Researcher: The target is an HPF/RaiA family ribosome-associated protein from unclassified Ekhidna: MDYIDMDIQVTPVNFNASQDLISHMKDYFMKLTKYNDQITSMDIFLESISDEKADKLVKLKILAPGHELYLQSNKEDFVTAAQDVYDRMKRQLTDQKEIDKDNRQNRPDKVY

The starting nanobody, numbered sequentially along its chain, is: EVQLVESGGGLVQAGGSLRLSCVASGIITDNDHMAWYRQPPGNERDWVATIGGRTVARADSVKGRFTVSRDNAKNTLYLQMNSLEPEDTATYYCWDIDRDIWGQGTLVTVSS

The predicted pose of the binder on its target:
């Protein structure tokens, strides 16, 4: 069986994240492979930012053949921010799959 | 209810190999995200690898040495461990991420 080897990295920016948080982020975002089986890397950044209420920022970069996708969200905590990024990335991956299918049939380059 | 049982652990000398199995009592499909974790004696549980569909992500410390595979017909997840080092000594756990079910673990001891 041929498996796709994917790189996934979680980088807490300027703070020490618990191993539980790092592991949660890796396993949570790995679920996005349900929507695109060609992903080759995921880079996740966790940051504290200057905001009164929504000071936890999650950034996600996904690489797949021919595509680089990037989303971020800041919320009151990292788990909530990750959920927002996940839901929005799921939508983009699902939409990208439909665009790729159309391109294989010689359809226009941009559909939005 | 699905149960997970790990096996294949034991005592091995550095440089040796072991293959761990995680057998599920219920049906496991490619839509299920499964992981291997390990807990070294006296330390926190560390992520080893995650598999979802045909995609595998592994910790940098085990890349090139550990291989993850799944046999859906046998409802079994495998961890092939090669070039074992004393630092690989740990109790290895299988986790069904989607169901939040952990196995009870299998001990791997790597002697120098």
């Amino acid at each position: 069986m041929d498996y796709i080897d994917m790189d996934i990295q979680v980088t807490p920016v300027n703070f020490n994240a618990s191993q539980d948080l790092i592991s949660h982020m890796k396993d949570y975002f790995m679920k996005l492979t349900k929507y695109n089986d060609q992903i080759t890397s995921m880079d996740i950044f966790l940051e504290s930012i200057s905001d009164e209420k929504a000071d936890k920022l999650v950034k996600l970069k996904i690489l797949a053949p021919g595509h680089e996708l990037y989303l971020q969200s800041n919320k009151e905590d990292f788990v909530t921010a990750a959920q927002d990024v996940y839901d929005r990335m799921k939508r983009q991956l699902t939409d990208q799959k439909e665009i790729d299918k159309d391109n294989r049939q010689n359809r226009p380059d941009k559909v939005y | 209810e699905v149960q997970l049982v790990e096996s294949g652990g034991g005592l091995v000398q550095a440089g040796g190999s072991l293959r761990l199995s995680c057998v599920a009592s219920g049906i496991i499909t490619d839509n299920d995200h499964m992981a291997w974790y390990r807990q070294p004696p006296g330390n926190e549980r560390d992520w080893v690898a995650t598999i979802g569909g045909r995609t595998v992500a592994r910790a940098d410390s085990v890349k090139g040495r550990f291989t993850v595979s799944r046999d859906n017909a046998k409802n079994t997840l495998y961890l092939q461990m090669n070039s074992l080092e004393p630092e690989d000594t740990a109790t290895y756990y299988c986790w069904d991420i989607d169901r939040d079910i952990w196995g009870q673990g299998t001990l791997v001891t790597v002697s120098s």

Modeller: All structures and binding outcomes here come from a structure prediction model, and none is measured in an assay.

Researcher: What does G52Q do in the binder's CDR2?

Modeller: Predicted binding is about the same, so glycine stays. It only grazes target M30 and T33, whereas glutamine rests against target K34. However, binder H33 loses its own K34 contact and its hydrogen bonds to the target, which may cancel the gain.

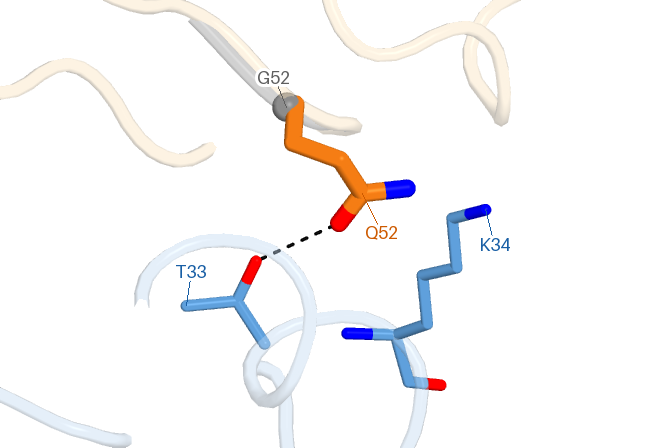
G52Q beside target T33 and K34, with the old side chain gray, the new one orange and target residues blue. Only one of the repeated predictions is pictured each time, with dashes for its possible hydrogen bonds; a bond that most other predictions lack is treated as absent in the text.

Researcher: And G53E, next door?

Modeller: It is expected to hurt. Both residues merely brush target Y3, but the mutant loses the backbone hydrogen bond between binder R70 and that tyrosine.

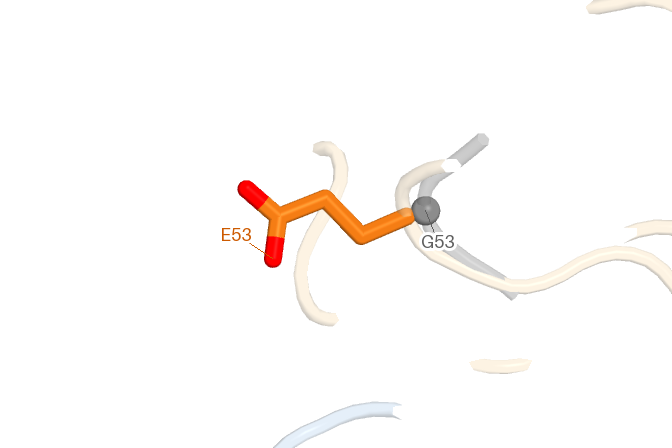
G53E, with no target residue near enough to draw.

Researcher: How does R54V fare in the same loop?

Modeller: The modelled interaction gets much weaker. Binder R54 lies against target M1 and pairs backbone to backbone with target I4. The mutant cannot be placed reliably, so its contacts offer no explanation.

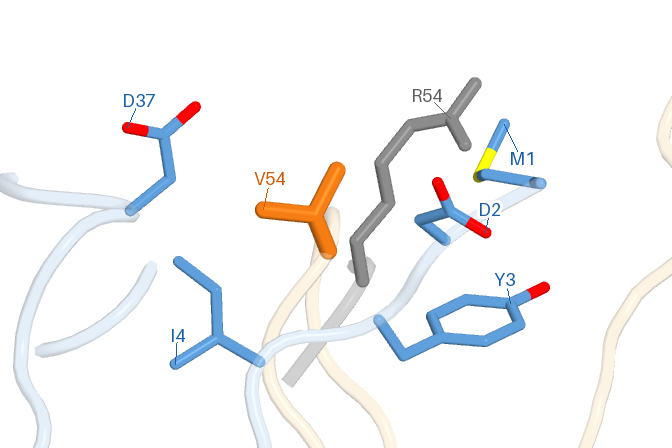
R54V with target M1, D2, Y3, I4 and D37.

Researcher: What about A57W, also in CDR2?

Modeller: Predicted binding is weaker, and the starting design remains the current lead. Alanine nestles against target M6 and M30. Tryptophan may be too bulky for that space, though its placement is uncertain.

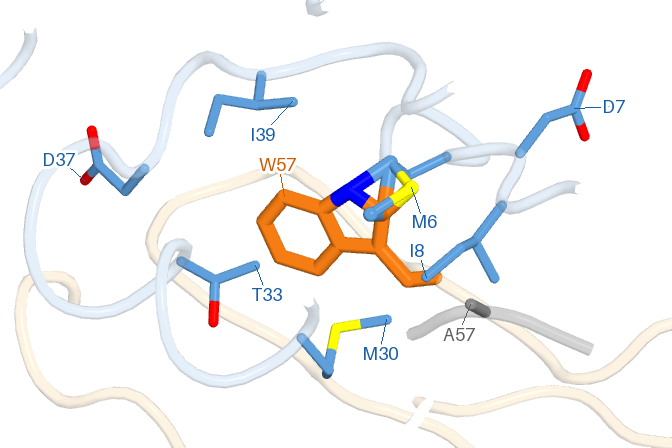
A57W among target residues including M6, I8 and M30.

Researcher: In CDR3, what happens with I97T?

Modeller: The modelled interaction gets stronger, making this the current lead. Threonine keeps isoleucine's contact with target D27 and adds a backbone hydrogen bond to target K31. A smaller, polar residue plausibly suits this charged stretch of helix.

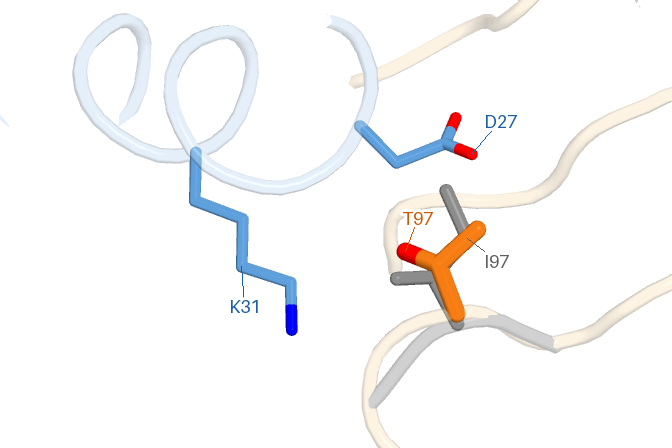
I97T beside target D27 and K31.

Researcher: Back in CDR2, what does G53S do?

Modeller: It is expected to hurt and is dropped. Serine only skims target M1 and Y3. Binder R54 gains contact with target D37, but binder R70 again loses its bond to Y3. With both replacements faring worse, the loop may depend on glycine's backbone freedom.

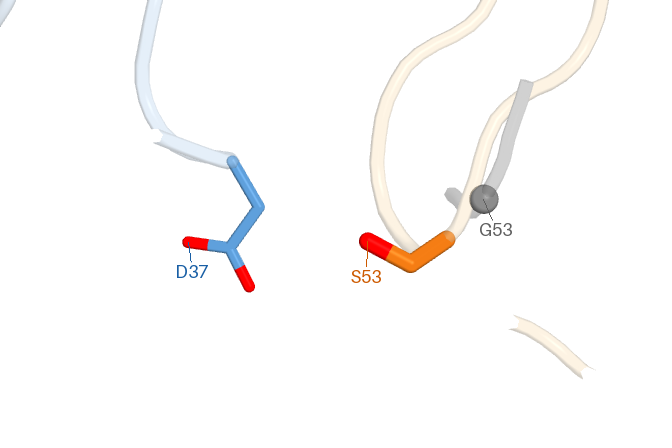
G53S with target D37.

Researcher: And D98Y in CDR3?

Modeller: Predicted binding is far weaker. Aspartate forms salt bridges with target K31 and K34, which neutral tyrosine cannot replace. That is a likely cause, although the mutant has no dependable modelled position.

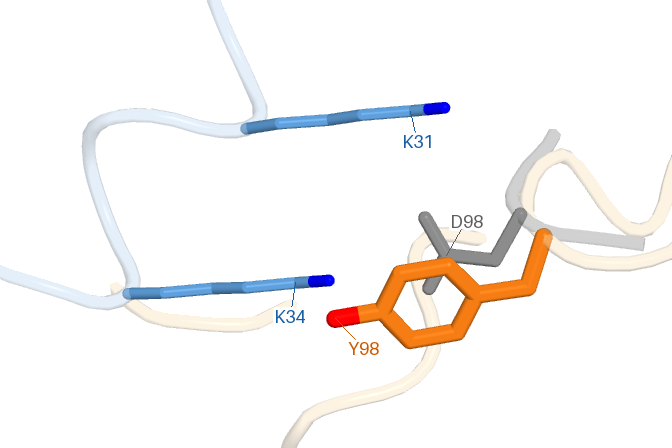
D98Y laid onto the earlier design's pose, beside target K31 and K34.

Researcher: What comes of H33Y in CDR1?

Modeller: It is expected to help, and joins I97T in the current lead. Like histidine, tyrosine lies against target M30, K31 and K34 and hydrogen-bonds to target T33, while its bond to the target backbone moves from M30 to K34. Binder T55 gains contact with M30, though binder R70 loses its bond to target Y3. The larger ring may cover the helix better.

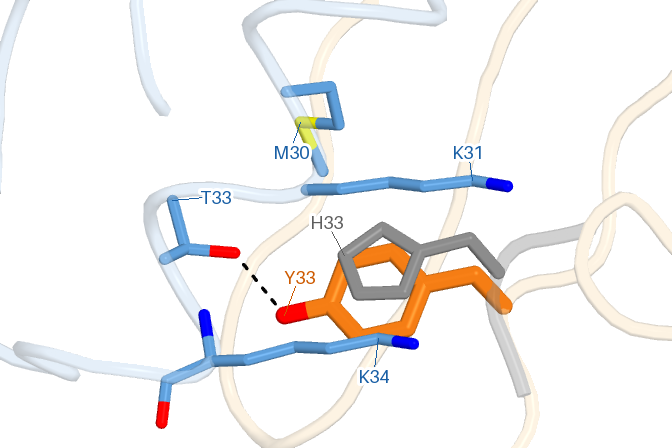
H33Y against target M30, K31, T33 and K34.

Researcher: And nearby N31D?

Modeller: The modelled interaction hardly changes, so asparagine stays. Either residue only grazes target K34, and the added negative charge forms no salt bridge.

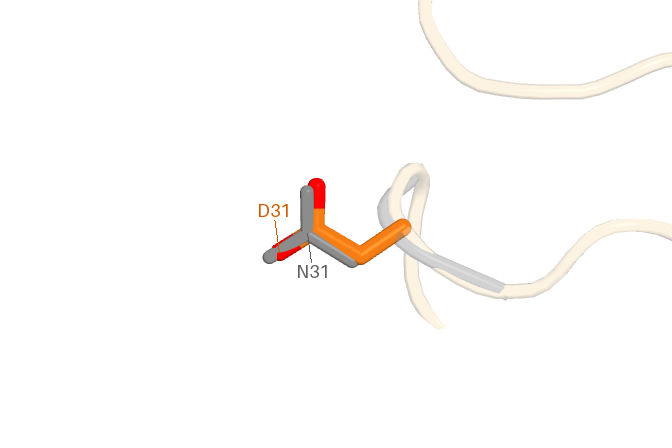
N31D, with no target residue close enough to show.

Researcher: How about R58N in CDR2?

Modeller: Predicted binding is weaker. Arginine's salt bridge to target D5 gives way to a glancing contact from the shorter, neutral asparagine. Binder V56 picks up contact with D5, while binder A57 loses target M6. Arginine stays.

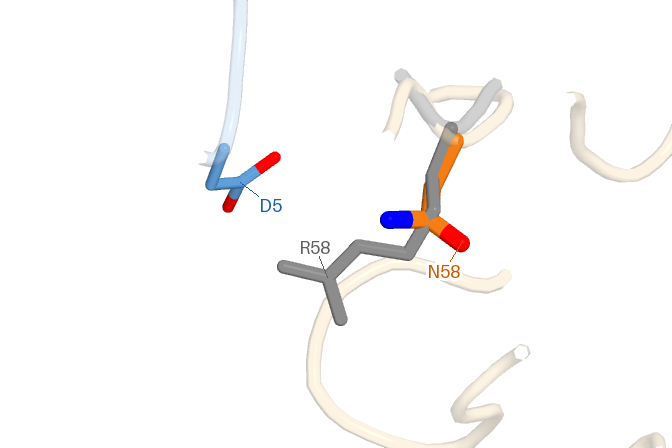
R58N beside target D5.

Researcher: What does Y33S do in CDR1?

Modeller: It is expected to hurt badly. Serine makes no lasting target contact, giving up tyrosine's packing and hydrogen bonds along the helix. It is probably too short to reach. Binder S69 and R70 regain contacts with target Y3, apparently too little to compensate.

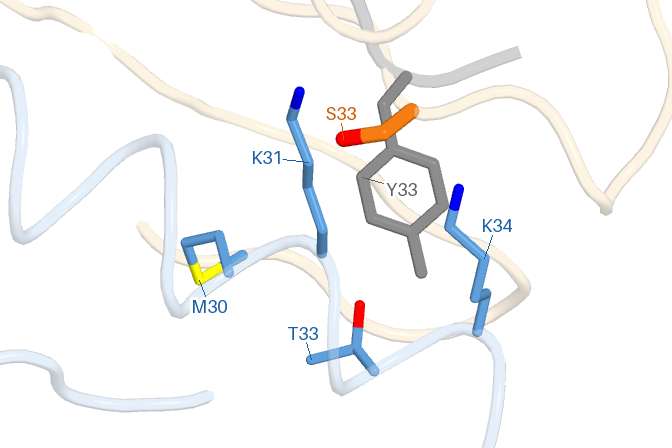
Y33S with target M30, K31, T33 and K34.

Researcher: And R58Y in CDR2?

Modeller: The modelled interaction gets weaker. Tyrosine leans on target D5 without a salt bridge. Binder T97 gains a hydrogen bond to target K31, but binder V56 loses target Y3. Together with R58N, this suggests the positive charge matters.

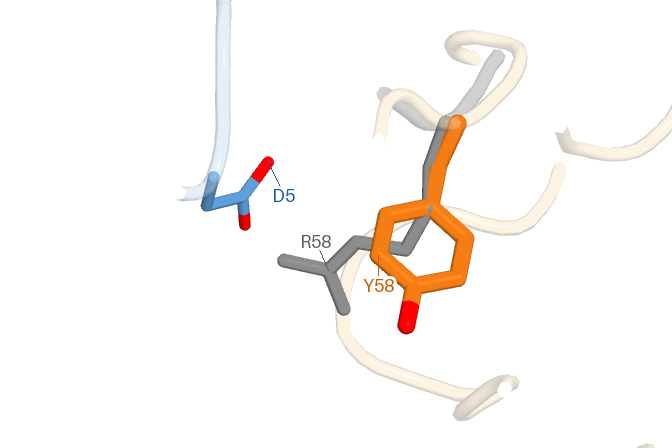
R58Y beside target D5.

Researcher: What about A35G in CDR1?

Modeller: Predicted binding is essentially unchanged, and alanine is retained. Its faint contact with target D27 disappears, as does binder A57's contact with target M6, at no evident cost.

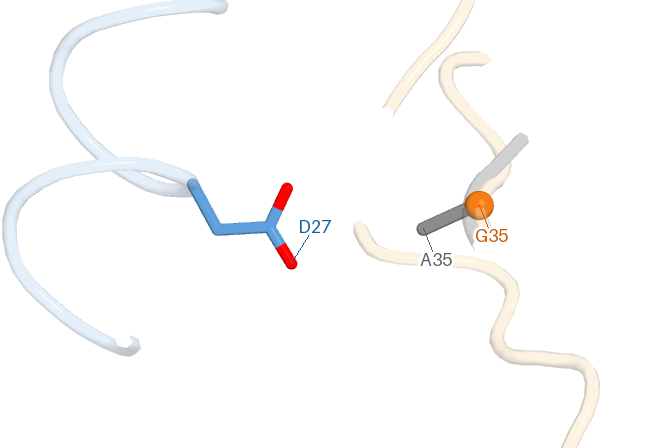
A35G near target D27.

Researcher: How does T50I fare in CDR2?

Modeller: Predicted binding is much stronger, and this mutant becomes the current lead. Threonine hydrogen-bonds to target D27 and touches target M30, while isoleucine packs against both. Binder A57 trades M30 for target I8, and binder R70 and T97 gain hydrogen bonds to target Y3 and K31, respectively. Better nonpolar packing beside the methionine, along with these shifts, probably outweighs the lost bond.

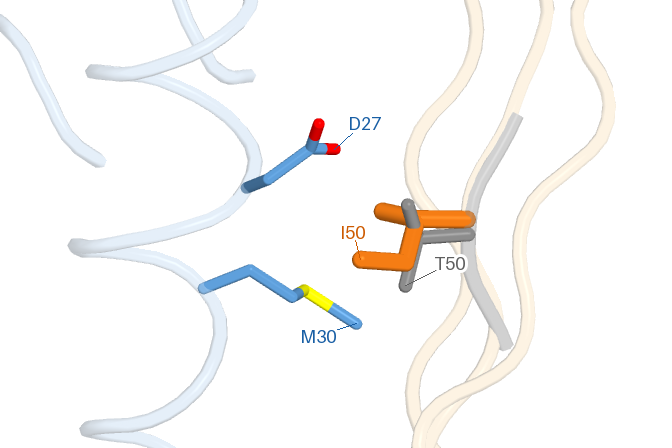
T50I against target D27 and M30.

Researcher: And V56L in that loop?

Modeller: The modelled interaction holds level, so valine stays. Leucine preserves contact with target Y3 and backbone pairing with target I4 and M6, and also reaches target D5. Binder T97 gains a backbone bond to target K31, but binder A57 loses target I8 and binder R70 loses its bond to Y3, perhaps evening things out.

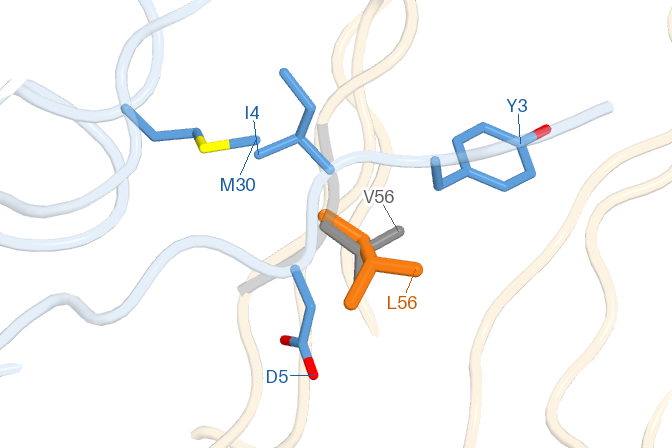
V56L with target Y3, I4, D5 and M30.

Researcher: What about its neighbour, T55V?

Modeller: It is expected to make little difference and is not kept. Similarly shaped valine retains contact with target M6, M30 and T33 and adds D37, while binder R54 loses its packing against target I4 and D37. Threonine's hydroxyl seems dispensable.

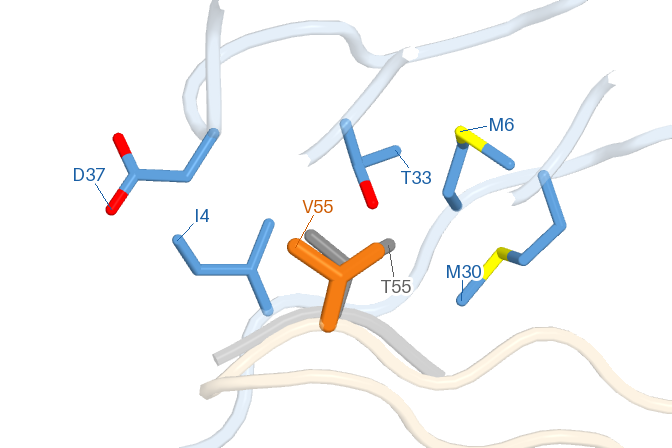
T55V among target I4, M6, M30, T33 and D37.

Researcher: And Y33F in CDR1?

Modeller: Predicted binding is about equal, so tyrosine remains. Phenylalanine loses the hydrogen bonds to target T33 and K34 but still covers target M30, K31 and K34. Set beside Y33S, this suggests the ring matters more than the hydroxyl.

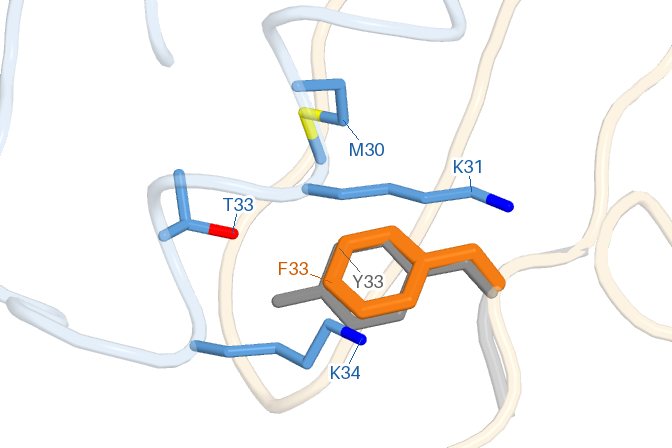
Y33F against target M30, K31, T33 and K34.

Researcher: Which design comes out best overall?

Modeller: H33Y/T50I/I97T, with a confidently modelled interface and far stronger predicted binding than the start: EVQLVESGGGLVQAGGSLRLSCVASGIITDNDYMAWYRQPPGNERDWVAIIGGRTVARADSVKGRFTVSRDNAKNTLYLQMNSLEPEDTATYYCWDTDRDIWGQGTLVTVSS

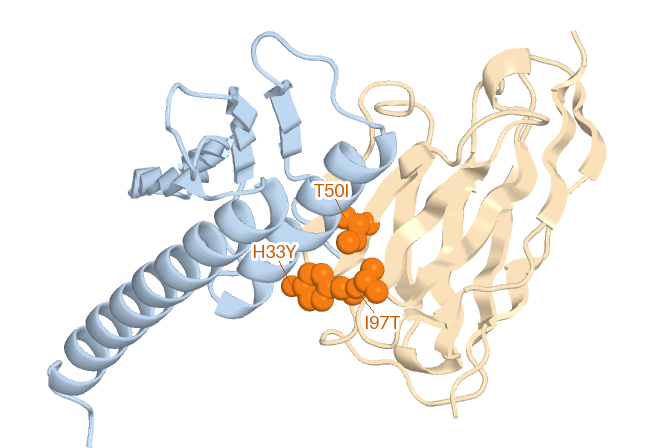
The final complex, with the target pale blue, the binder pale orange and the H33Y/T50I/I97T side chains as orange spheres.

Researcher: What does this target want from a binder?

Modeller: Along the target helix from D27 to K34, the predictions favor a large aromatic ring at binder position 33, nonpolar isoleucine at 50, small polar threonine at 97 and a negative charge at 98. Along the target's N-terminal stretch, they favor backbone pairing through binder R54 and V56, with a positive charge at 58 facing target D5. Binder positions 55 and 56 tolerate conservative swaps.

They argue against replacing binder G53, putting valine at 54, crowding 57, removing the ring at 33, or giving up the salt bridges at 58 and 98.